# Side-chain preferences of a nanobody against a Letm1 RBD domain-containing protein

The target is a Letm1 RBD domain-containing protein from the fungal family Chaetomiaceae, and the sequence shown may be a single domain of it. The site is mostly helical, a nonpolar surface bordered by charged side chains.

Target sequence: MAALLGLRVRSWTPGFMVRPRVRRRLEFLKVDDALLVAAGGASVLEEEELRLACTDRGVDVLGRGEGELRQVLERWLRLTDAQRLGEERREEAVRRLLLLKDTEWQG

Starting binder, a 123-residue nanobody: QVQLVESGGGLVQAGGSLRLSCAASESLSSNTILGWFRQAPGPEREFVATIHWGIEMTYYRNSVKGRFTISRDNAKNTVYLQMNNMKPEDTAVYYCAAVDIFSVLGGEGYAYWGQGTQVTVSS

Computed backbone of the complex, before any changes:
């Protein structure tokens, strides 16, 4: 009883509301990353598109130039490369990067 | 084993429009990415546009944005490239290509390619 209640208390944003939003974001980013890679990387994005793509990935775009943001997005694509990680670990990497400040993974 | 067949190429005057089709021989999964590429004499094959089959998210080469539109018809297993306001620089052989999302994320290139269709834009 207490252990089950403890587990439910630990997730008191209702899990189904948070997890479905997180799941939808993860699926969106998976498709968006795949399309970018299929198109040849971040080079296909013009500045407005690039700022949106970075924002979608949790990057603070304010005050940063187009060249810097393009390098940030290219680093995201390298850090989440499924060939290196496999799909299960790719999704884990994406979740982890979304929790970090972008300066912590831009290296 | 998926076969892709392009059609709709031909000669068009500058400023004109042309619609390319790419028909797939089998039903495409919702996780398929399709793309259009083109090759002019000399330069390497260049990316034109891509679409995710399942949710229709797209990206375009910068030089065709606002002029070209990629779209799909699920019932016909067909992807289209609507090319408007065409320029002589658009002259090329256009190829349709497909890959599943896991393969592209894993660093693989497009797995299936059509034979290409010639597009010529006269000035």
């Amino acid at each position: 009883m207490a252990a089950l209640l403890g587990l439910r208390v630990r997730s008191w944003t209702p899990g189904f509301m948070v997890r479905p939003r997180v799941r939808r974001r993860l699926e969106f980013l998976k498709v968006d990353d795949a399309l970018l890679v299929a198109a040849g990387g971040a080079s296909v994005l013009e500045e407005e598109e690039l700022r949106l793509a970075c924002t979608d990935r949790g990057v603070d775009v304010l005050g940063r130039g187009e060249g810097e943001l393009r390098q940030v997005l290219e680093r995201w694509l390298r850090l989440t490369d499924a060939q290196r990680l496999g799909e299960e670990r790719r999704e884990e990497a994406v979740r982890r990067l979304l929790l970090l400040k972008d300066t912590e993974w831009q290296g | 084993q998926v076969q892709l067949v392009e059609s709709g190429g031909g000669l068009v005057q500058a400023g004109g429009s042309l619609r390319l089709s790419c028909a797939a021989s089998e039903s495409l999964s919702s996780n398929t990415i399709l793309g259009w590429f083109r090759q002019a004499p000399g330069p390497e094959r260049e990316f034109v546009a891509t679409i995710h089959w399942g949710i229709e998210m797209t990206y375009y080469r910068n030089s065709v944005k606002g002029r070209f539109t990629i779209s799909r018809d699920n019932a016909k297993n067909t992807v289209y490239l609507q090319m408007n306001n065409m320029k002589p620089e658009d002259t090329a052989v256009y190829y349709c290509a497909a890959v599943d999302i896991f393969s592209v994320l894993g660093g693989e290139g497009y797995a299936y390619w059509g034979q290409g269709t010639q597009v010529t834009v006269s000035s």

Numbering is sequential along each chain and follows no antibody scheme. All structures and binding effects described here are computed, and none is a laboratory measurement.

At the start, binder I33 in CDR1 and H52, I55, M57 and Y59 in CDR2 gather on the target helix bearing V31, D32 and L35. The binder's framework reaches target A39, V44, E46 and E49, while CDR3 lies around target K30, A34 and A38. Each step applies its swaps to the working design, the best design so far, and is compared with it.

## 1. I33V and M57V

If I33V and M57V are introduced, binding is predicted to weaken greatly. Binder I33 rests on target A34 and L35, and M57 spans target F28, V31, D32 and L35. Valine shortens both side chains and may leave this helix poorly covered, although the variant cannot be placed reliably enough to tell. The starting design is retained.

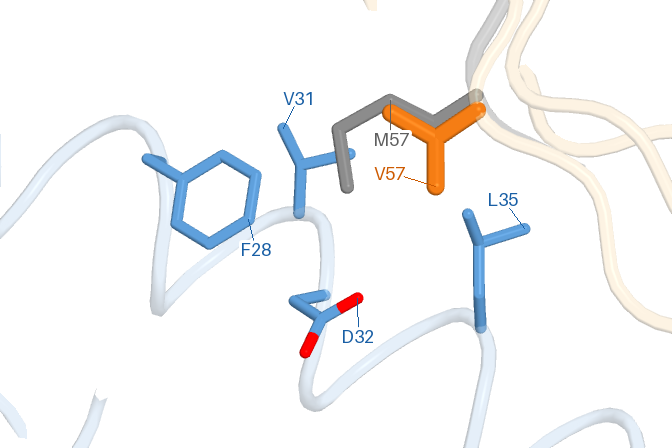
M57V beside target F28, V31, D32 and L35, with the old side chain gray, the new one orange and target residues blue. These views use one predicted model apiece and draw its polar contacts as dashes; a bond that most other predictions lack is treated as absent in the text.

## 2. I101M and Y110F

I101M with Y110F improves predicted affinity, and both CDR3 swaps enter the working design. M101 meets target K30, V31 and A34 as isoleucine did, and F110 keeps tyrosine's contact with target A38. Binder F102 loses target K30. These contacts do not explain the gain, though a flexible methionine or a ring without its hydroxyl might suit the largely nonpolar surface.

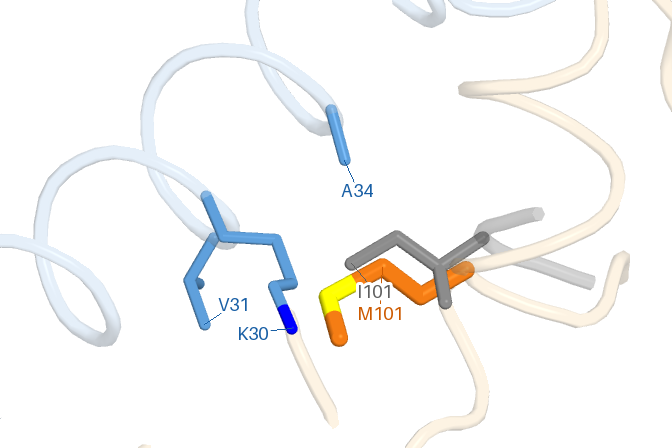
I101M beside target K30, V31 and A34.

## 3. L105F and F110H

The model suggests that L105F and F110H leave affinity far lower, so neither is kept. Binder L105 lies against target K30, D33 and A34 and shares a backbone hydrogen bond with A82, whereas F105 only grazes target Q83. H110 gives up target A38, and binder K65 loses its hydrogen bond to target V44. New contacts from binder N62 and F102 apparently cannot compensate.

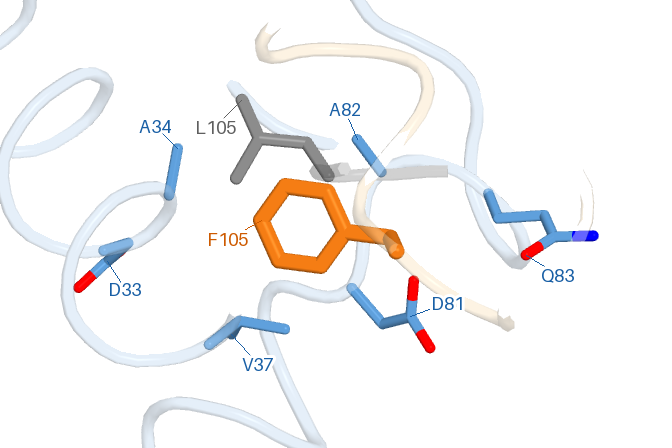
L105F near target D33, A34, A82 and Q83, with the old binder laid onto the new pose.

## 4. M57R and G106N

Once M57R and G106N are made, the modelled interaction is about as strong as before, and the working design stands. In CDR2, R57 keeps target F28 and L35, loses V31 and forms a salt bridge with D32, perhaps trading packing for charge pairing. In CDR3, N106 only skims the target near A82 and Q83, much as glycine did.

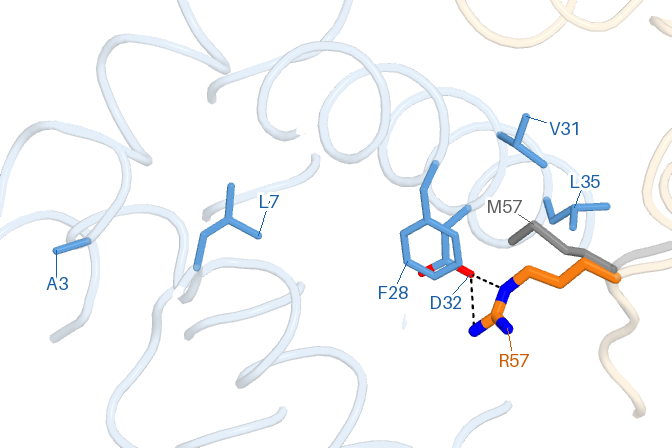
M57R beside target F28, V31, D32 and L35.

## 5. G54V and L105D

The mutant carrying G54V and L105D shows enhanced predicted binding and becomes the working design. Position 54 in CDR2 has no lasting target contact either way, and D105 surrenders all of leucine's contacts. Binder F102 now lies against target K30, A82 and E87, while binder H52, M101 and V104 lose some packing. A resettling of CDR3 may underlie the gain, but neither swap can be credited alone.

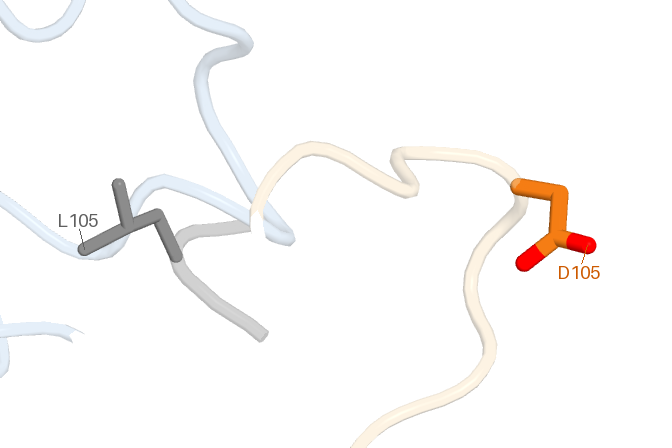
L105D, with the old binder laid onto the new pose and no target residue near enough to draw.

## 6. M57V and F102Y

If M57V and F102Y are introduced, binding is expected to fall sharply, and both are discarded. No dependable complex emerges. Valine may be too short to replace methionine across target F28, V31, D32 and L35, or the added hydroxyl may fit poorly among target K30, A82 and E87. M57V also appears in step 1, which makes it suspect without isolating it.

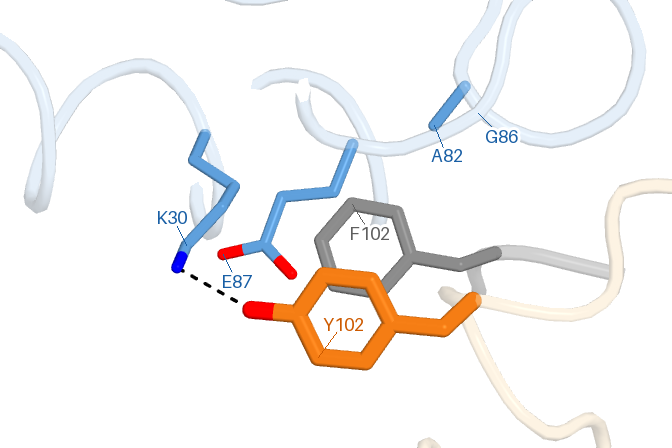
F102Y beside target K30, A82, G86 and E87.

## 7. H52Y and D100W

H52Y with D100W weakens predicted affinity and is set aside. The larger Y52 in CDR2 adds target L35 to histidine's contact with V31. In CDR3, D100 brushes target Q83, but W100 finds no stable partner. A large ring left unburied could be the cost, though the contacts offer no clear explanation.

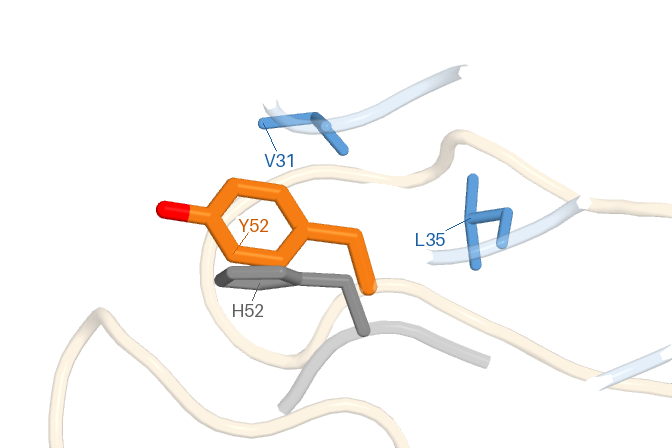
H52Y beside target V31 and L35.

## 8. T50V and E56D

The model suggests that T50V and E56D leave affinity higher, and both CDR2 swaps are carried forward. T50 touches target L35, while V50 reaches both L35 and A38. Replacing a hydroxyl with a methyl group plausibly suits this nonpolar patch. Position 56 holds no steady contact with either acid, so V50 is the likelier contributor, although it is not tested alone.

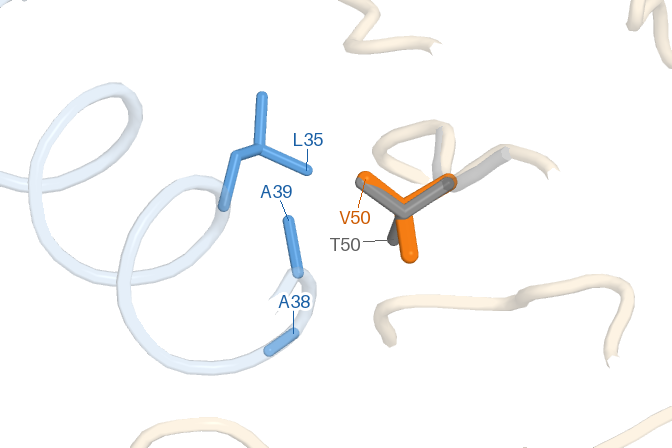
T50V beside target L35, A38 and A39.

## 9. V50A and V99T

Once V50A and V99T are made, the predicted interaction is severely undermined, and the pair is dropped. Alanine lacks the branches with which V50 meets target L35 and A38, so it may leave a gap. V99 in CDR3 hardly reaches target Q83, but threonine there could disturb the loop. The variant's placement is too uncertain to separate these possibilities.

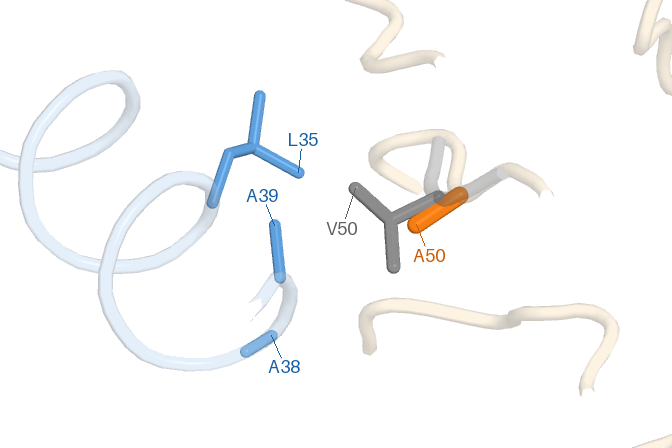
V50A near target L35, A38 and A39, with the variant laid onto the earlier design's pose.

## 10. Y59W and G109T

The mutant carrying Y59W and G109T shows greatly diminished predicted binding and is not retained. Binder Y59 hydrogen-bonds to target D32 and nestles against L35, L36 and L45, whereas G109 in CDR3 merely grazes target Q83. Tryptophan may be too bulky, or threonine may restrict the loop, but there is no trustworthy pose to inspect.

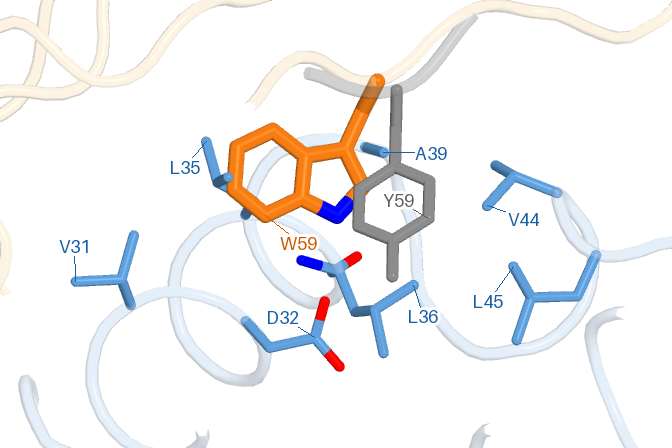
Y59W near target D32, L35, L36 and L45, with the variant laid onto the earlier design's pose.

## 11. S103T and D105R

If S103T and D105R are introduced, computed binding stays about the same, and the working design is unchanged. In CDR3, T103 brushes target Q83 as serine did, and R105 now leans on it. Binder K65, M101 and V104 regain contacts while N62 and F102 lose some, so the changes may cancel.

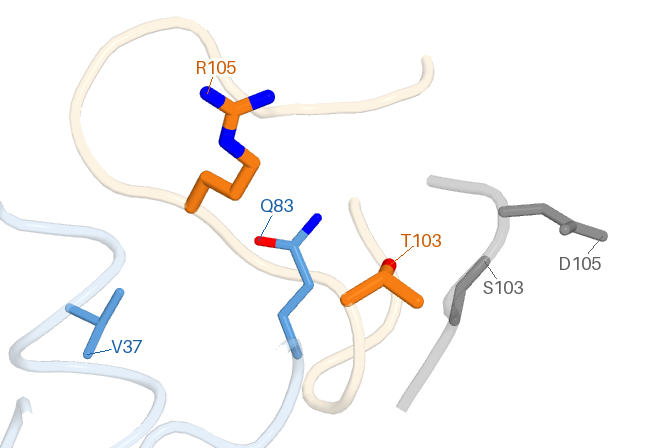
D105R and S103T near target V37 and Q83, with the old binder laid onto the new pose.

## 12. S103T and G107A

S103T with G107A leaves predicted affinity essentially as it is, and neither is adopted. T103 again keeps a faint contact with target Q83, while A107 loses the one glycine had. These CDR3 positions appear peripheral enough to accept an extra methyl group.

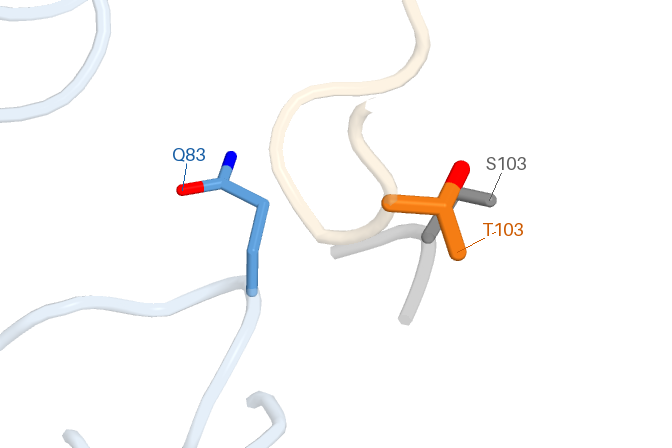
S103T beside target Q83.

## 13. Y59K and G107L

The model suggests that Y59K and G107L leave affinity roughly where it was, so the working design stays. K59 replaces tyrosine's hydrogen bond to target D32 with a salt bridge and keeps L35 and L36, but loses L45. Charge pairing may offset the lost ring. L107 does not settle against the target.

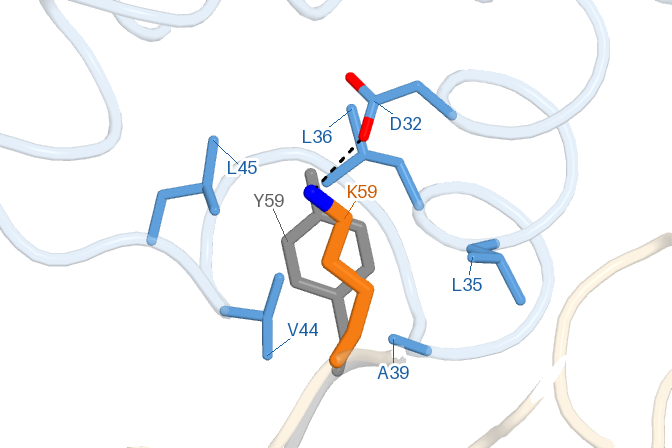
Y59K beside target D32, L35, L36 and L45.

## 14. Y59W and G107Y

Once Y59W and G107Y are made, the modelled interaction is much weaker, and both are rejected. W59 keeps tyrosine's contacts, including the hydrogen bond to target D32, and adds E49, while Y107 has no persistent partner. However, the binder shifts on the target. Together with step 10, this suggests that tryptophan is hard to accommodate, though both variants also replace a CDR3 glycine.

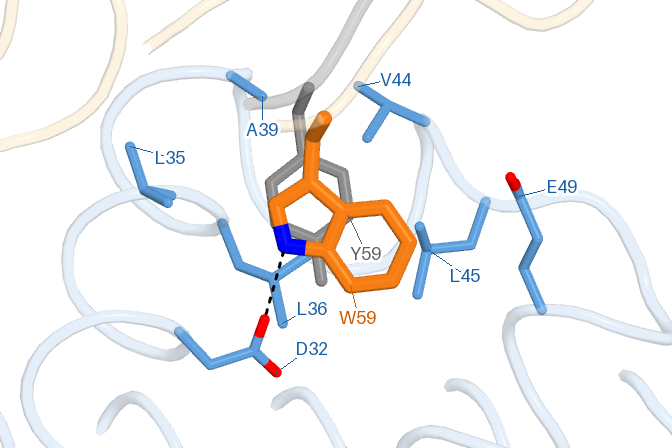
Y59W beside target D32, L35, L36, L45 and E49.

## 15. F102L and S103D

The mutant carrying F102L and S103D shows diminished predicted binding and is left behind. F102 spans target K30, A82 and E87, but L102 retains only E87, and D103 stays at the fringe of target Q83. Losing the broad ring is a plausible cause, despite new contacts from binder I33 and V104.

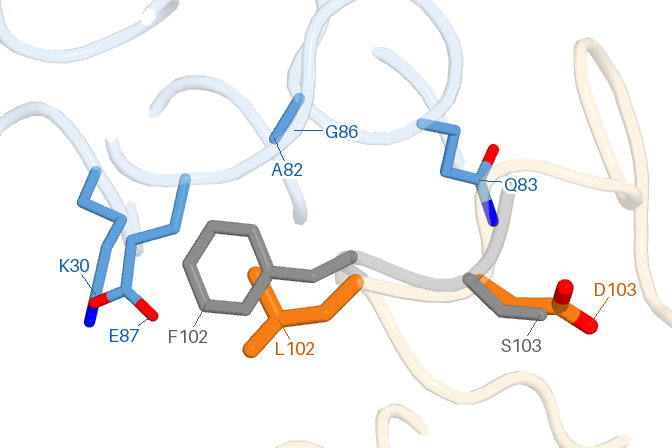
F102L and S103D beside target K30, A82, Q83 and E87.

## 16. I33T and H52K

If I33T and H52K are introduced, binding is predicted to drop steeply, so the working design remains. Binder I33 covers target A34 and L35, and H52 meets target V31. A hydroxyl and a positive charge probably suit these nonpolar partners poorly, although the model finds no convincing arrangement for the variant.

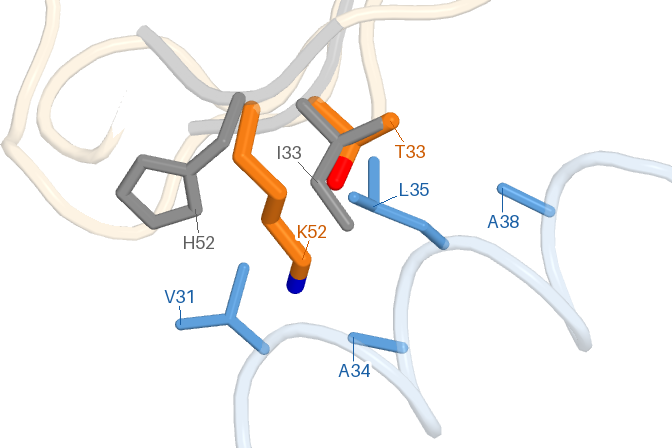
H52K and I33T near target V31, A34, L35 and A38, with the variant laid onto the earlier design's pose.

## 17. V50P and H52E

V50P with H52E greatly weakens predicted affinity and is not kept. Again the binder cannot be placed with confidence. Proline may distort the strand facing target L35 and A38, while glutamate would put a negative charge beside the nonpolar target V31.

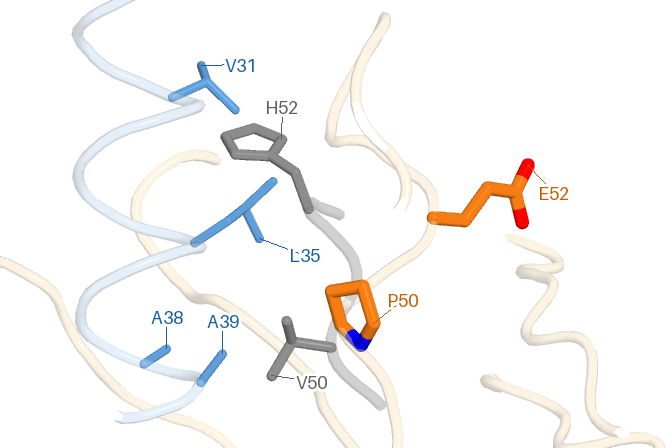
V50P and H52E near target V31, L35, A38 and A39, with the variant laid onto the earlier design's pose.

## The resulting design and what the predictions favor

The best design is that of step 8, carrying T50V, G54V, E56D, I101M, L105D and Y110F. It is predicted to bind far better than the start, with a confidently modelled interface.

Final sequence: QVQLVESGGGLVQAGGSLRLSCAASESLSSNTILGWFRQAPGPEREFVAVIHWVIDMTYYRNSVKGRFTISRDNAKNTVYLQMNNMKPEDTAVYYCAAVDMFSVDGGEGFAYWGQGTQVTVSS

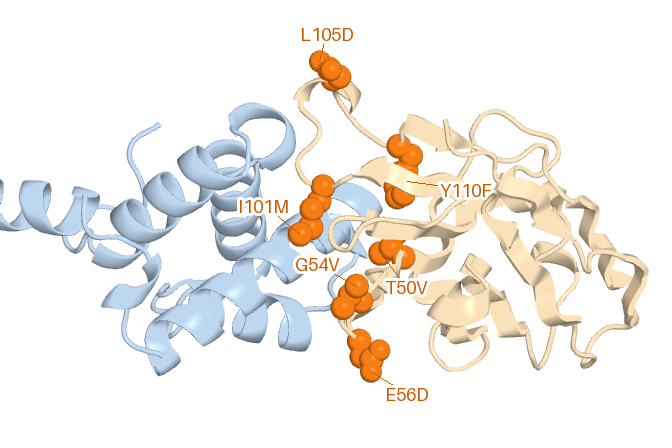
The final complex, with the target pale blue, the binder pale orange and side chains that differ from the start as orange spheres.

The predictions favor nonpolar cover of target V31, A34, L35 and A38. Binder I33, V50, I55, M101 and F110 supply it, alongside the ring of H52. Near target D32, side chains that can also lie along L35 do best: methionine or arginine at binder position 57, and tyrosine or lysine at 59. Phenylalanine is preferred at binder position 102, between target K30, A82 and E87. Framework F47, N62 and K65 complete the interface but are never varied, and binder position 105 need not touch the target.

Because the swaps come in pairs, the cautions are inferences. The predictions disfavor shortening binder positions 33, 50 or 57, and placing a polar residue at 33, proline at 50, a charge at 52 or tryptophan at 59. They also argue against replacing the phenylalanine at 102, or exchanging the one at 110 for histidine.